Researcher: The target is a pyridoxamine 5'-phosphate oxidase N-terminal domain-containing protein from unclassified Chloroflexota.

Target sequence: MATLTPEQRKLFEDKNLVTVASLGKDGTPRSTAIWVDIDGDDILLNGPMTRAWMQNLKRNPKVALSIYDNKQIYNQVRVLGEVVDITSEGGEAHIDKLSQKYNGRDYPDHRPNEPRHIARVKITKVV

Starting nanobody, numbered sequentially along the chain: QVQLQESGGGLVQAGGSLRLSCAASGHTGSIKLMGWFRQAPGKEREFVGAIVVSIDYTSYADSVKDRFTISRDNAKNTVYLEMNNLKPEDTAVYYCAAATRPVSSRYSPSEVDYWGQGTQVTVSS

Modelled complex:
Amino acid sequence: MATLTPEQRKLFEDKNLVTVASLGKDGTPRSTAIWVDIDGDDILLNGPMTRAWMQNLKRNPKVALSIYDNKQIYNQVRVLGEVVDITSEGGEAHIDKLSQKYNGRDYPDHRPNEPRHIARVKITKVV
Amino acid sequence: QVQLQESGGGLVQAGGSLRLSCAASGHTGSIKLMGWFRQAPGKEREFVGAIVVSIDYTSYADSVKDRFTISRDNAKNTVYLEMNNLKPEDTAVYYCAAATRPVSSRYSPSEVDYWGQGTQVTVSS
Repeated sequence: MATLTPEQRKLFEDKNLVTVASLGKDGTPRSTAIWVDIDGDDILLNGPMTRAWMQNLKRNPKVALSIYDNKQIYNQVRVLGEVVDITSEGGEAHIDKLSQKYNGRDYPDHRPNEPRHIARVKITKVV
Repeated sequence: QVQLQESGGGLVQAGGSLRLSCAASGHTGSIKLMGWFRQAPGKEREFVGAIVVSIDYTSYADSVKDRFTISRDNAKNTVYLEMNNLKPEDTAVYYCAAATRPVSSRYSPSEVDYWGQGTQVTVSS
């Protein structure tokens, strides 16, 4: 079981982008930068299920995350993790929370036919 | 079936504070968003604020954002509205409201599944 230091945790709390690495069906890696927050020891990612990286994580829960301080780019942390849950419950409210963090306003583009999901990541290793 | 019971309303001087409570009973596990609306005489019900149960996220109407605080006591299925620095324009009947299928961190009256009976708050100048 792996735990972030307070300094490493702050990277996820502040408005830094996380790069999410996931594996496609054929093993092809994909990476994308997205908004992020943290709940207790778990990292929360948000996206609709139409995104390739969400489909990858649903199929294969192994995930790698990289995040750095946009004001000091060598202040960074890399983690290996496992997606333990993907749910639409609270997904629209969660993207509002993230939008407030990054942009200071509620998310402007809620799409009823493309609901937002929360992928919950348990950290398995801090690398 | 869910029942919502408000308490804590009353008369207060401008600049004062009140704390409203809303206790939920019945099938409370279905509640995903819980919060408050208010209705002043001659006006429609307006959103005041809410808490999203699954992520403990609170949101507020702009008119109350820095003065009102919502909190929840999980053990008692109770949501609180702490109202500070009250103004005469805050005078209204305050309704507890719960939704089982919210589409964002906020809701409109048409999205509310359960209403409380309302509690009067009167702010005198």

Modeller: All structures and outcomes here are computed predictions, with no binding measurements behind them.

Researcher: The first trial pairs L33N in the binder's CDR1 with V52F in CDR2. L33 has no consistent target contact, while V52 rests against target A93. What are they likely to do to binding?

Modeller: Likely enhance it greatly, and both are carried forward. F52 still rests on A93, and N33 stays out of contact. Binder I55 gains a backbone hydrogen bond with target K97, while binder K32 loses its salt bridge to target E89. The ring may cover the small alanine better, but neither mutation can take the credit alone.

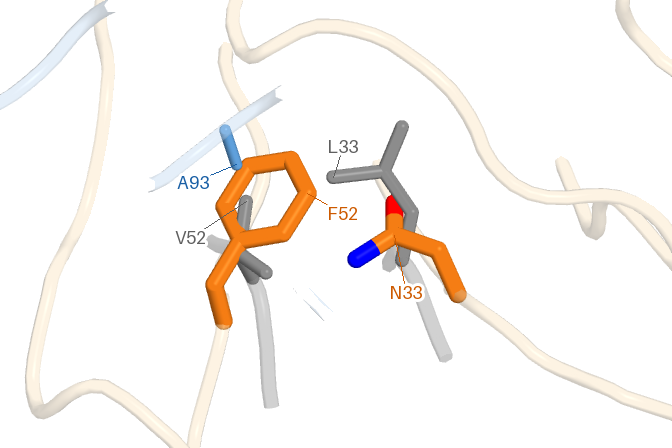
V52F and L33N with target A93, showing old side chains in gray, new ones in orange and target residues in blue. Each close-up shows one of several predicted models, with close polar atoms joined by dashes; the text goes by what most predictions agree on, which may be fewer bonds.

Researcher: In CDR2, binder Y57 lies against target K97. Is binding lost with Y57R?

Modeller: Yes, predicted binding declines sharply. The binder adopts another pose, with R57 against target P61 and forming a salt bridge to E82. A positive side chain is probably a poor substitute for a ring beside a lysine.

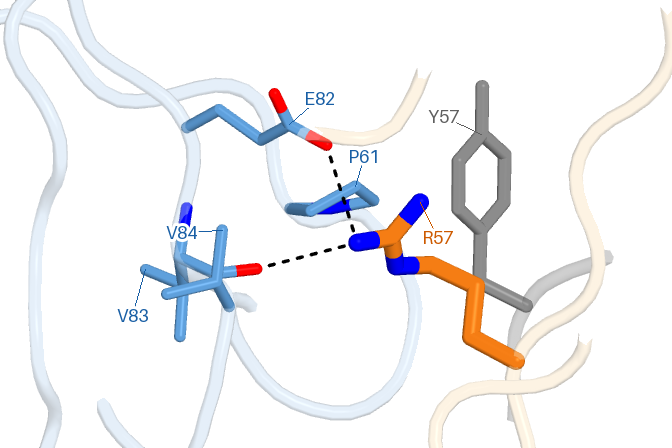
Y57R with target P61, E82, V83 and V84, the two binders superimposed.

Researcher: Binder I55 nestles against target A93 and H94, besides its backbone bond with K97. Is the binder worse after I55M than the best design so far?

Modeller: Yes, it is predicted to bind far worse. It docks differently, with M55 against target K58, V83, V84 and I86. The original helical patch may suit compact, branched isoleucine better than long, flexible methionine.

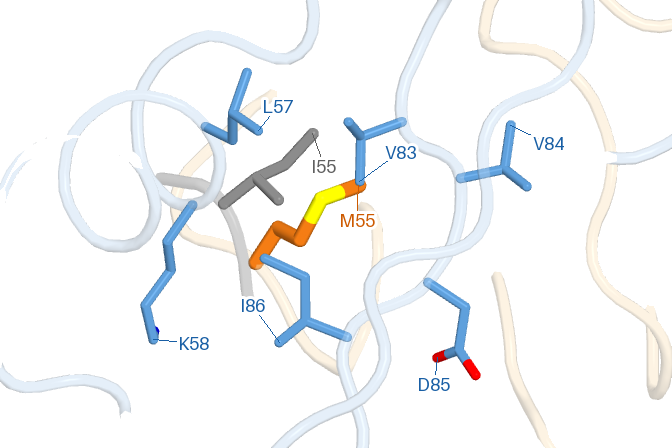
I55M with target K58, V83, V84 and I86, the two binders superimposed.

Researcher: Binder Y57 leans on target K97, and V103 in CDR3 only grazes target E92 and A93. If we make Y57W and V103T, do we lose affinity?

Modeller: Yes, predicted affinity falls steeply. Both new residues keep those contacts, though binder S104 no longer sits against target H110. A bulkier ring or a more polar position 103 could disturb the fit, but the contacts don't settle the cause.

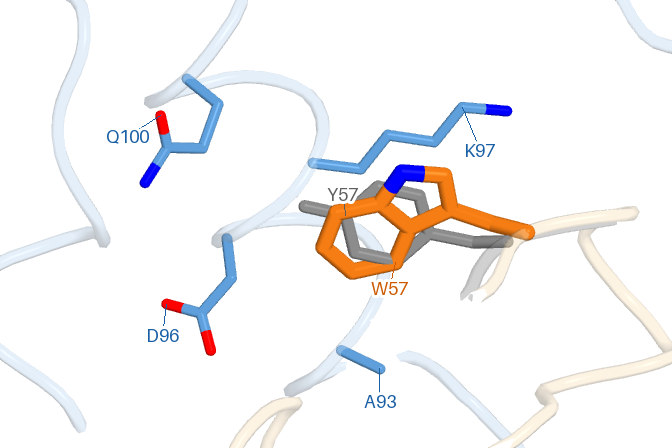
Y57W with target A93, D96, K97 and Q100.

Researcher: Consider S104G, where the binder's CDR3 serine meets target H110. Does it raise, lower or preserve binding?

Modeller: It roughly preserves predicted binding, and isn't adopted. Glycine just brushes target E92, A93, D96 and H110, while binder S54 gains a backbone hydrogen bond with target R120. Either the serine contributes little or the new bond compensates.

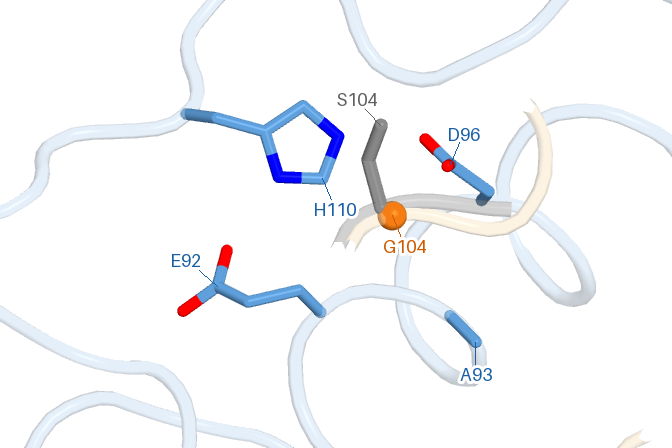
S104G with target E92, A93, D96 and H110.

Researcher: Neither binder N33 nor S110, in CDR3, touches the target consistently. What are N33L and S110E likely to do to binding?

Modeller: Likely diminish it greatly, and no reliable pose emerges. Restoring leucine might alter how the loops are supported, or glutamate might be unwelcome near an acidic site. The contacts don't explain it, and the two effects can't be separated.

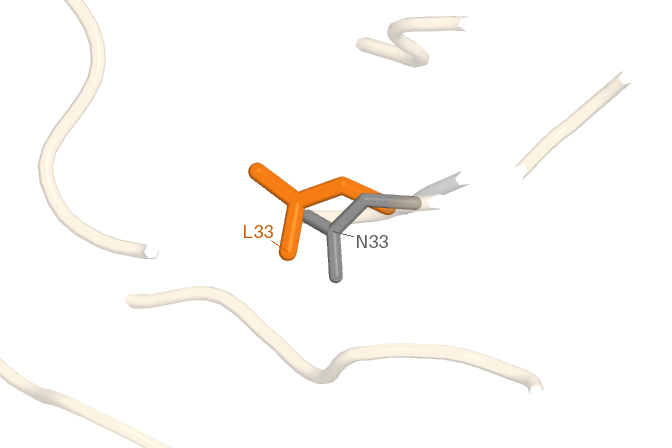
N33L, with the variant overlaid on the earlier design's pose.

Researcher: Binder F52 covers target A93. Is binding lost with F52W?

Modeller: Yes, predicted binding drops heavily, and the binder can't be placed with confidence. Tryptophan is also aromatic, but its double ring may be too large for the space beside the target helix.

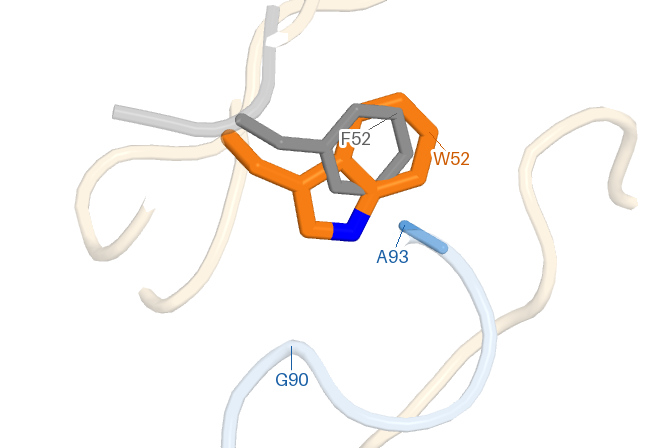
F52W with target G90 and A93.

Researcher: Binder A99, in CDR3, makes no lasting target contact. Is the binder worse after A99V than the best design so far?

Modeller: No, it is expected to bind about the same, and alanine stays. Valine doesn't engage the target either, so the extra bulk seems tolerated without adding anything.

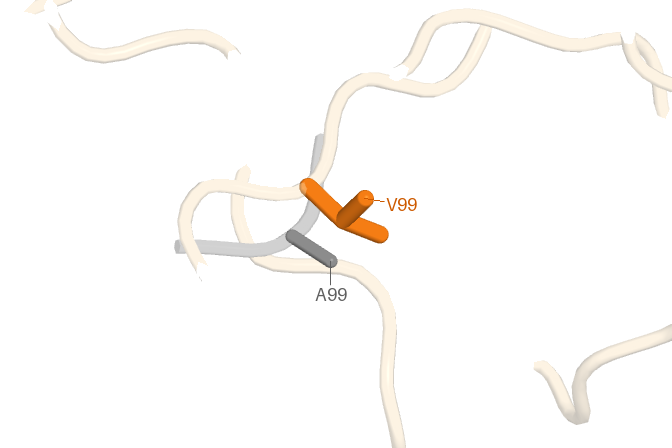
A99V in the binder's CDR3.

Researcher: Back to binder F52 on target A93. If we make F52S, do we lose affinity?

Modeller: Yes, modelled affinity falls. The pose changes, leaving S52 just skimming target V84. Serine probably offers too little nonpolar surface to cover A93. Together with the tryptophan result, this suggests a hydrophobic residue of limited size belongs here.

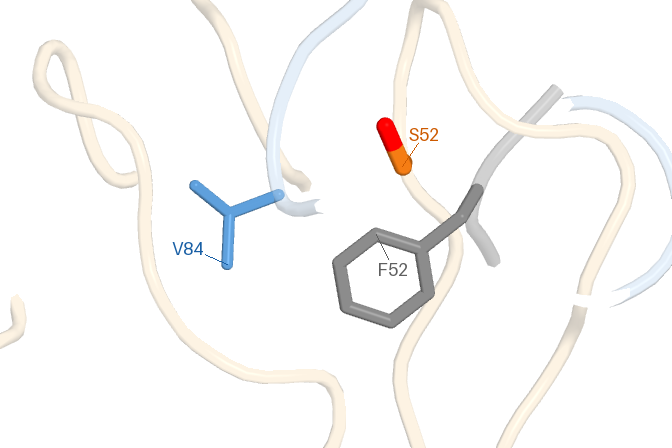
F52S with target V84, the two binders superimposed.

Researcher: Binder S54, in CDR2, lightly touches target D39, E89, G90 and R120, and binder R106, in CDR3, forms a salt bridge with target D106. Do S54E and R106S raise, lower or preserve binding?

Modeller: They lower predicted binding by a wide margin. E54 sits against target G90 and makes a backbone hydrogen bond with R120, but brings its negative charge close to E89. S106 hardly reaches target D106. Repulsion and the missing salt bridge could both hurt, in unknown shares.

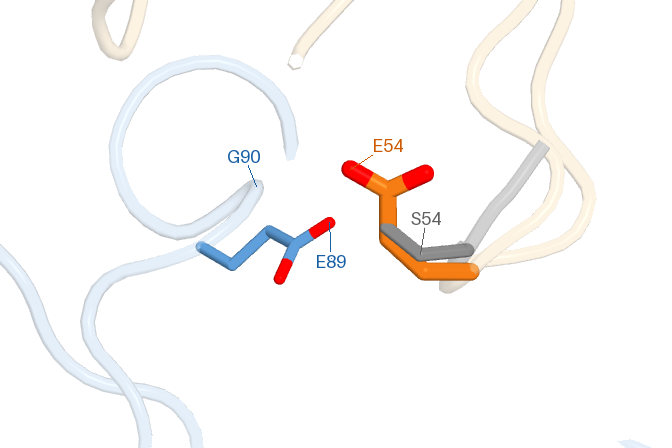
S54E with target E89 and G90.

Researcher: Binder S105, in CDR3, fits against target A93 and D96, with both side-chain and backbone hydrogen bonds to D96. What's S105N likely to do to binding?

Modeller: Likely diminish it severely, with no dependable pose. Asparagine can form hydrogen bonds too, but its larger amide probably can't reproduce the small hydroxyl's snug fit against D96.

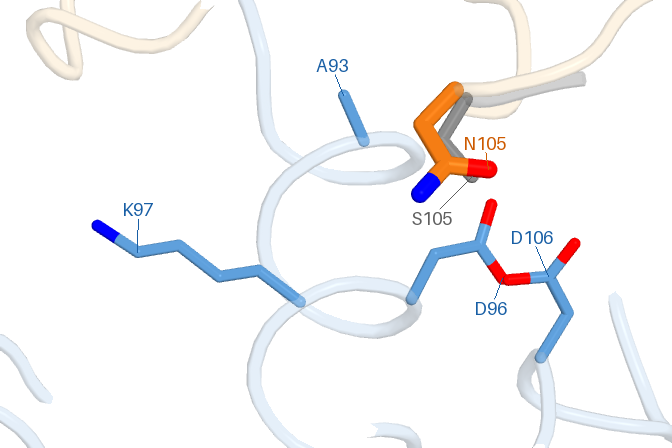
S105N with target A93, D96, K97 and D106.

Researcher: Binder D56, in CDR2, lies close to target D39. Is binding lost with D56T?

Modeller: No, predicted binding improves, and D56T joins the best design so far. T56 hydrogen-bonds to D39 and has a backbone hydrogen bond with target K97, while binder S54 gains one with target R120. The likely reason is that a neutral hydroxyl turns repulsion between two acids into a favorable pairing.

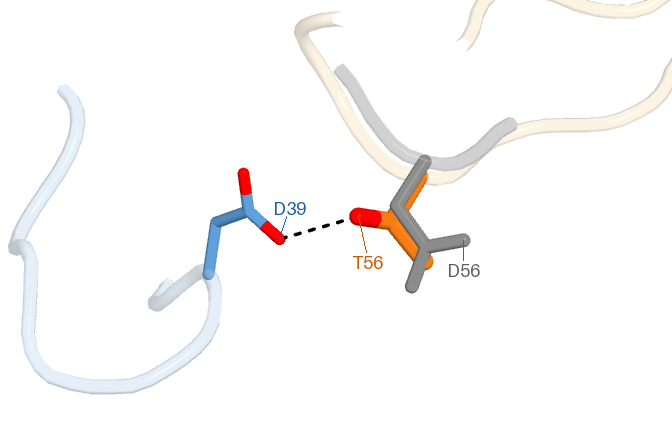
D56T with target D39.

Researcher: Binder G29, in CDR1, has no regular target contact. Is the binder worse after G29S than the best design so far?

Modeller: No, computed binding is about the same, so glycine remains. Serine finds no steady partner on the target either, which probably explains why it matters so little.

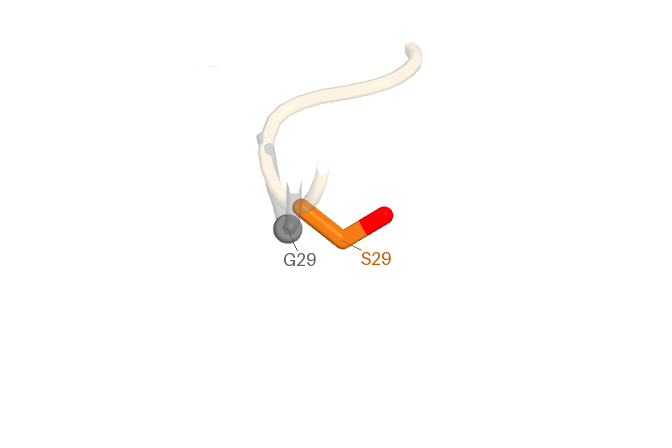
G29S in the binder's CDR1.

Researcher: Binder I55 contacts target A93, H94 and K97, and binder S105 contacts A93 and D96. If we make I55E and S105N, do we lose affinity?

Modeller: Yes, expected affinity falls a long way, and no trustworthy pose is found. Burying glutamate in isoleucine's place could be costly, but S105N was already damaging alone, so this says little about I55E itself.

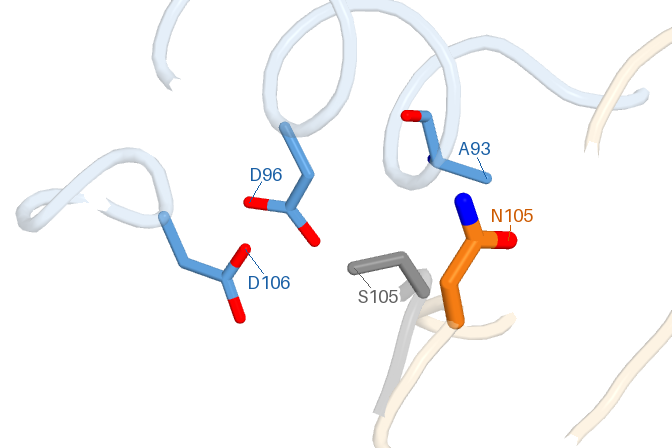
S105N with target A93, D96 and D106, the variant overlaid on the earlier design's pose.

Researcher: Consider F52E and S54P. Binder F52 rests on target A93, and S54 has its backbone bond with target R120. Do they raise, lower or preserve binding?

Modeller: They lower predicted binding drastically, leaving the placement uncertain. Glutamate replaces a hydrophobic ring with a charge, while proline restricts the backbone and lacks an amide hydrogen. Either could upset CDR2.

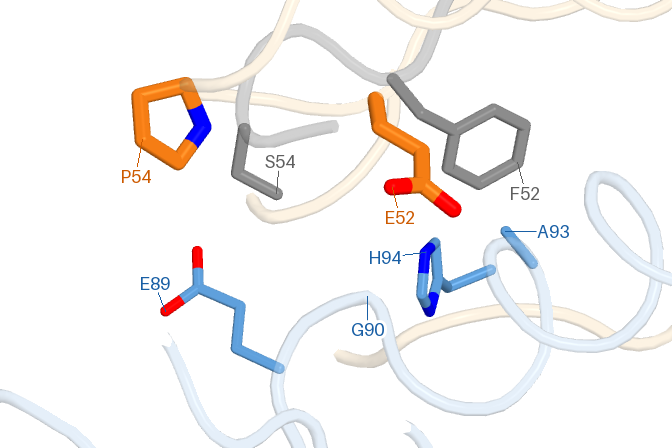
F52E and S54P with target E89, G90, A93 and H94, the variant overlaid on the earlier design's pose.

Researcher: Binder V103 grazes target E92 and A93, and S104 sits against target H110. What are V103M and S104R likely to do to binding?

Modeller: Likely very little, and they aren't kept. M103 forms a backbone-to-backbone hydrogen bond with A93, R104 still meets H110, and binder S105 gains a hydrogen bond to target D106. This stretch seems to have room for longer side chains, though the added bonds bring no clear predicted benefit.

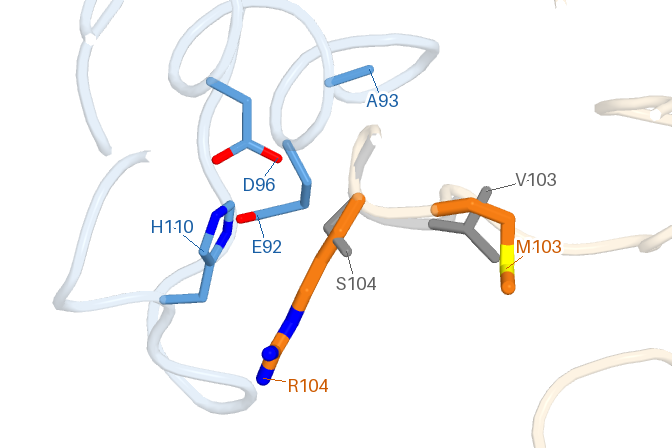
V103M and S104R with target E92, A93, D96 and H110.

Researcher: Which design is best overall?

Modeller: The one carrying L33N, V52F and D56T. It is predicted to bind far better than the starting nanobody, with a confidently modelled interface.

Final sequence: QVQLQESGGGLVQAGGSLRLSCAASGHTGSIKNMGWFRQAPGKEREFVGAIFVSITYTSYADSVKDRFTISRDNAKNTVYLEMNNLKPEDTAVYYCAAATRPVSSRYSPSEVDYWGQGTQVTVSS

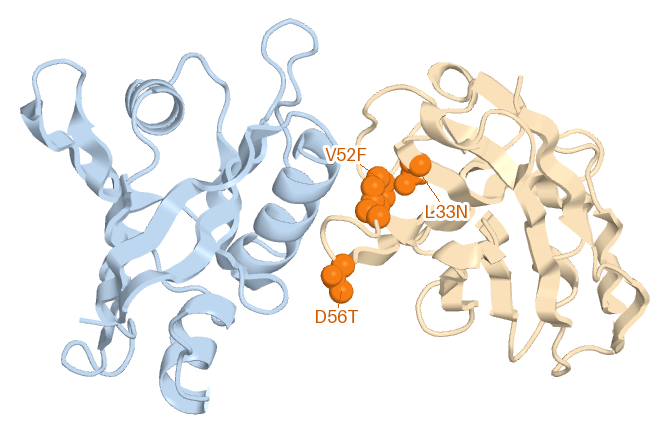
The final complex, with the target pale blue, the binder pale orange and side chains that differ from the start as orange spheres.

Researcher: What does this target want from a binder?

Modeller: The predictions favor CDR2 and CDR3 gripping the target helix around A93, H94, D96 and K97. In CDR2, that means a medium-sized hydrophobic ring at 52 over A93, branched isoleucine at 55 against A93 and H94, and tyrosine at 57 along K97. A neutral hydroxyl at 56 suits target D39, and serine at 54 allows a backbone bond with target R120.

In CDR3, they favor a small serine at 105 bonded to target D96. Binder R106 pairing with target D106 looks worth keeping, as does binder N33, although neither is changed on its own. Binder positions 29, 99 and 104 appear more forgiving.

The predictions argue against tryptophan or serine at 52, methionine at 55, arginine at 57 and asparagine at 105. They also disfavor an acidic side chain facing target D39, and possibly one facing E89.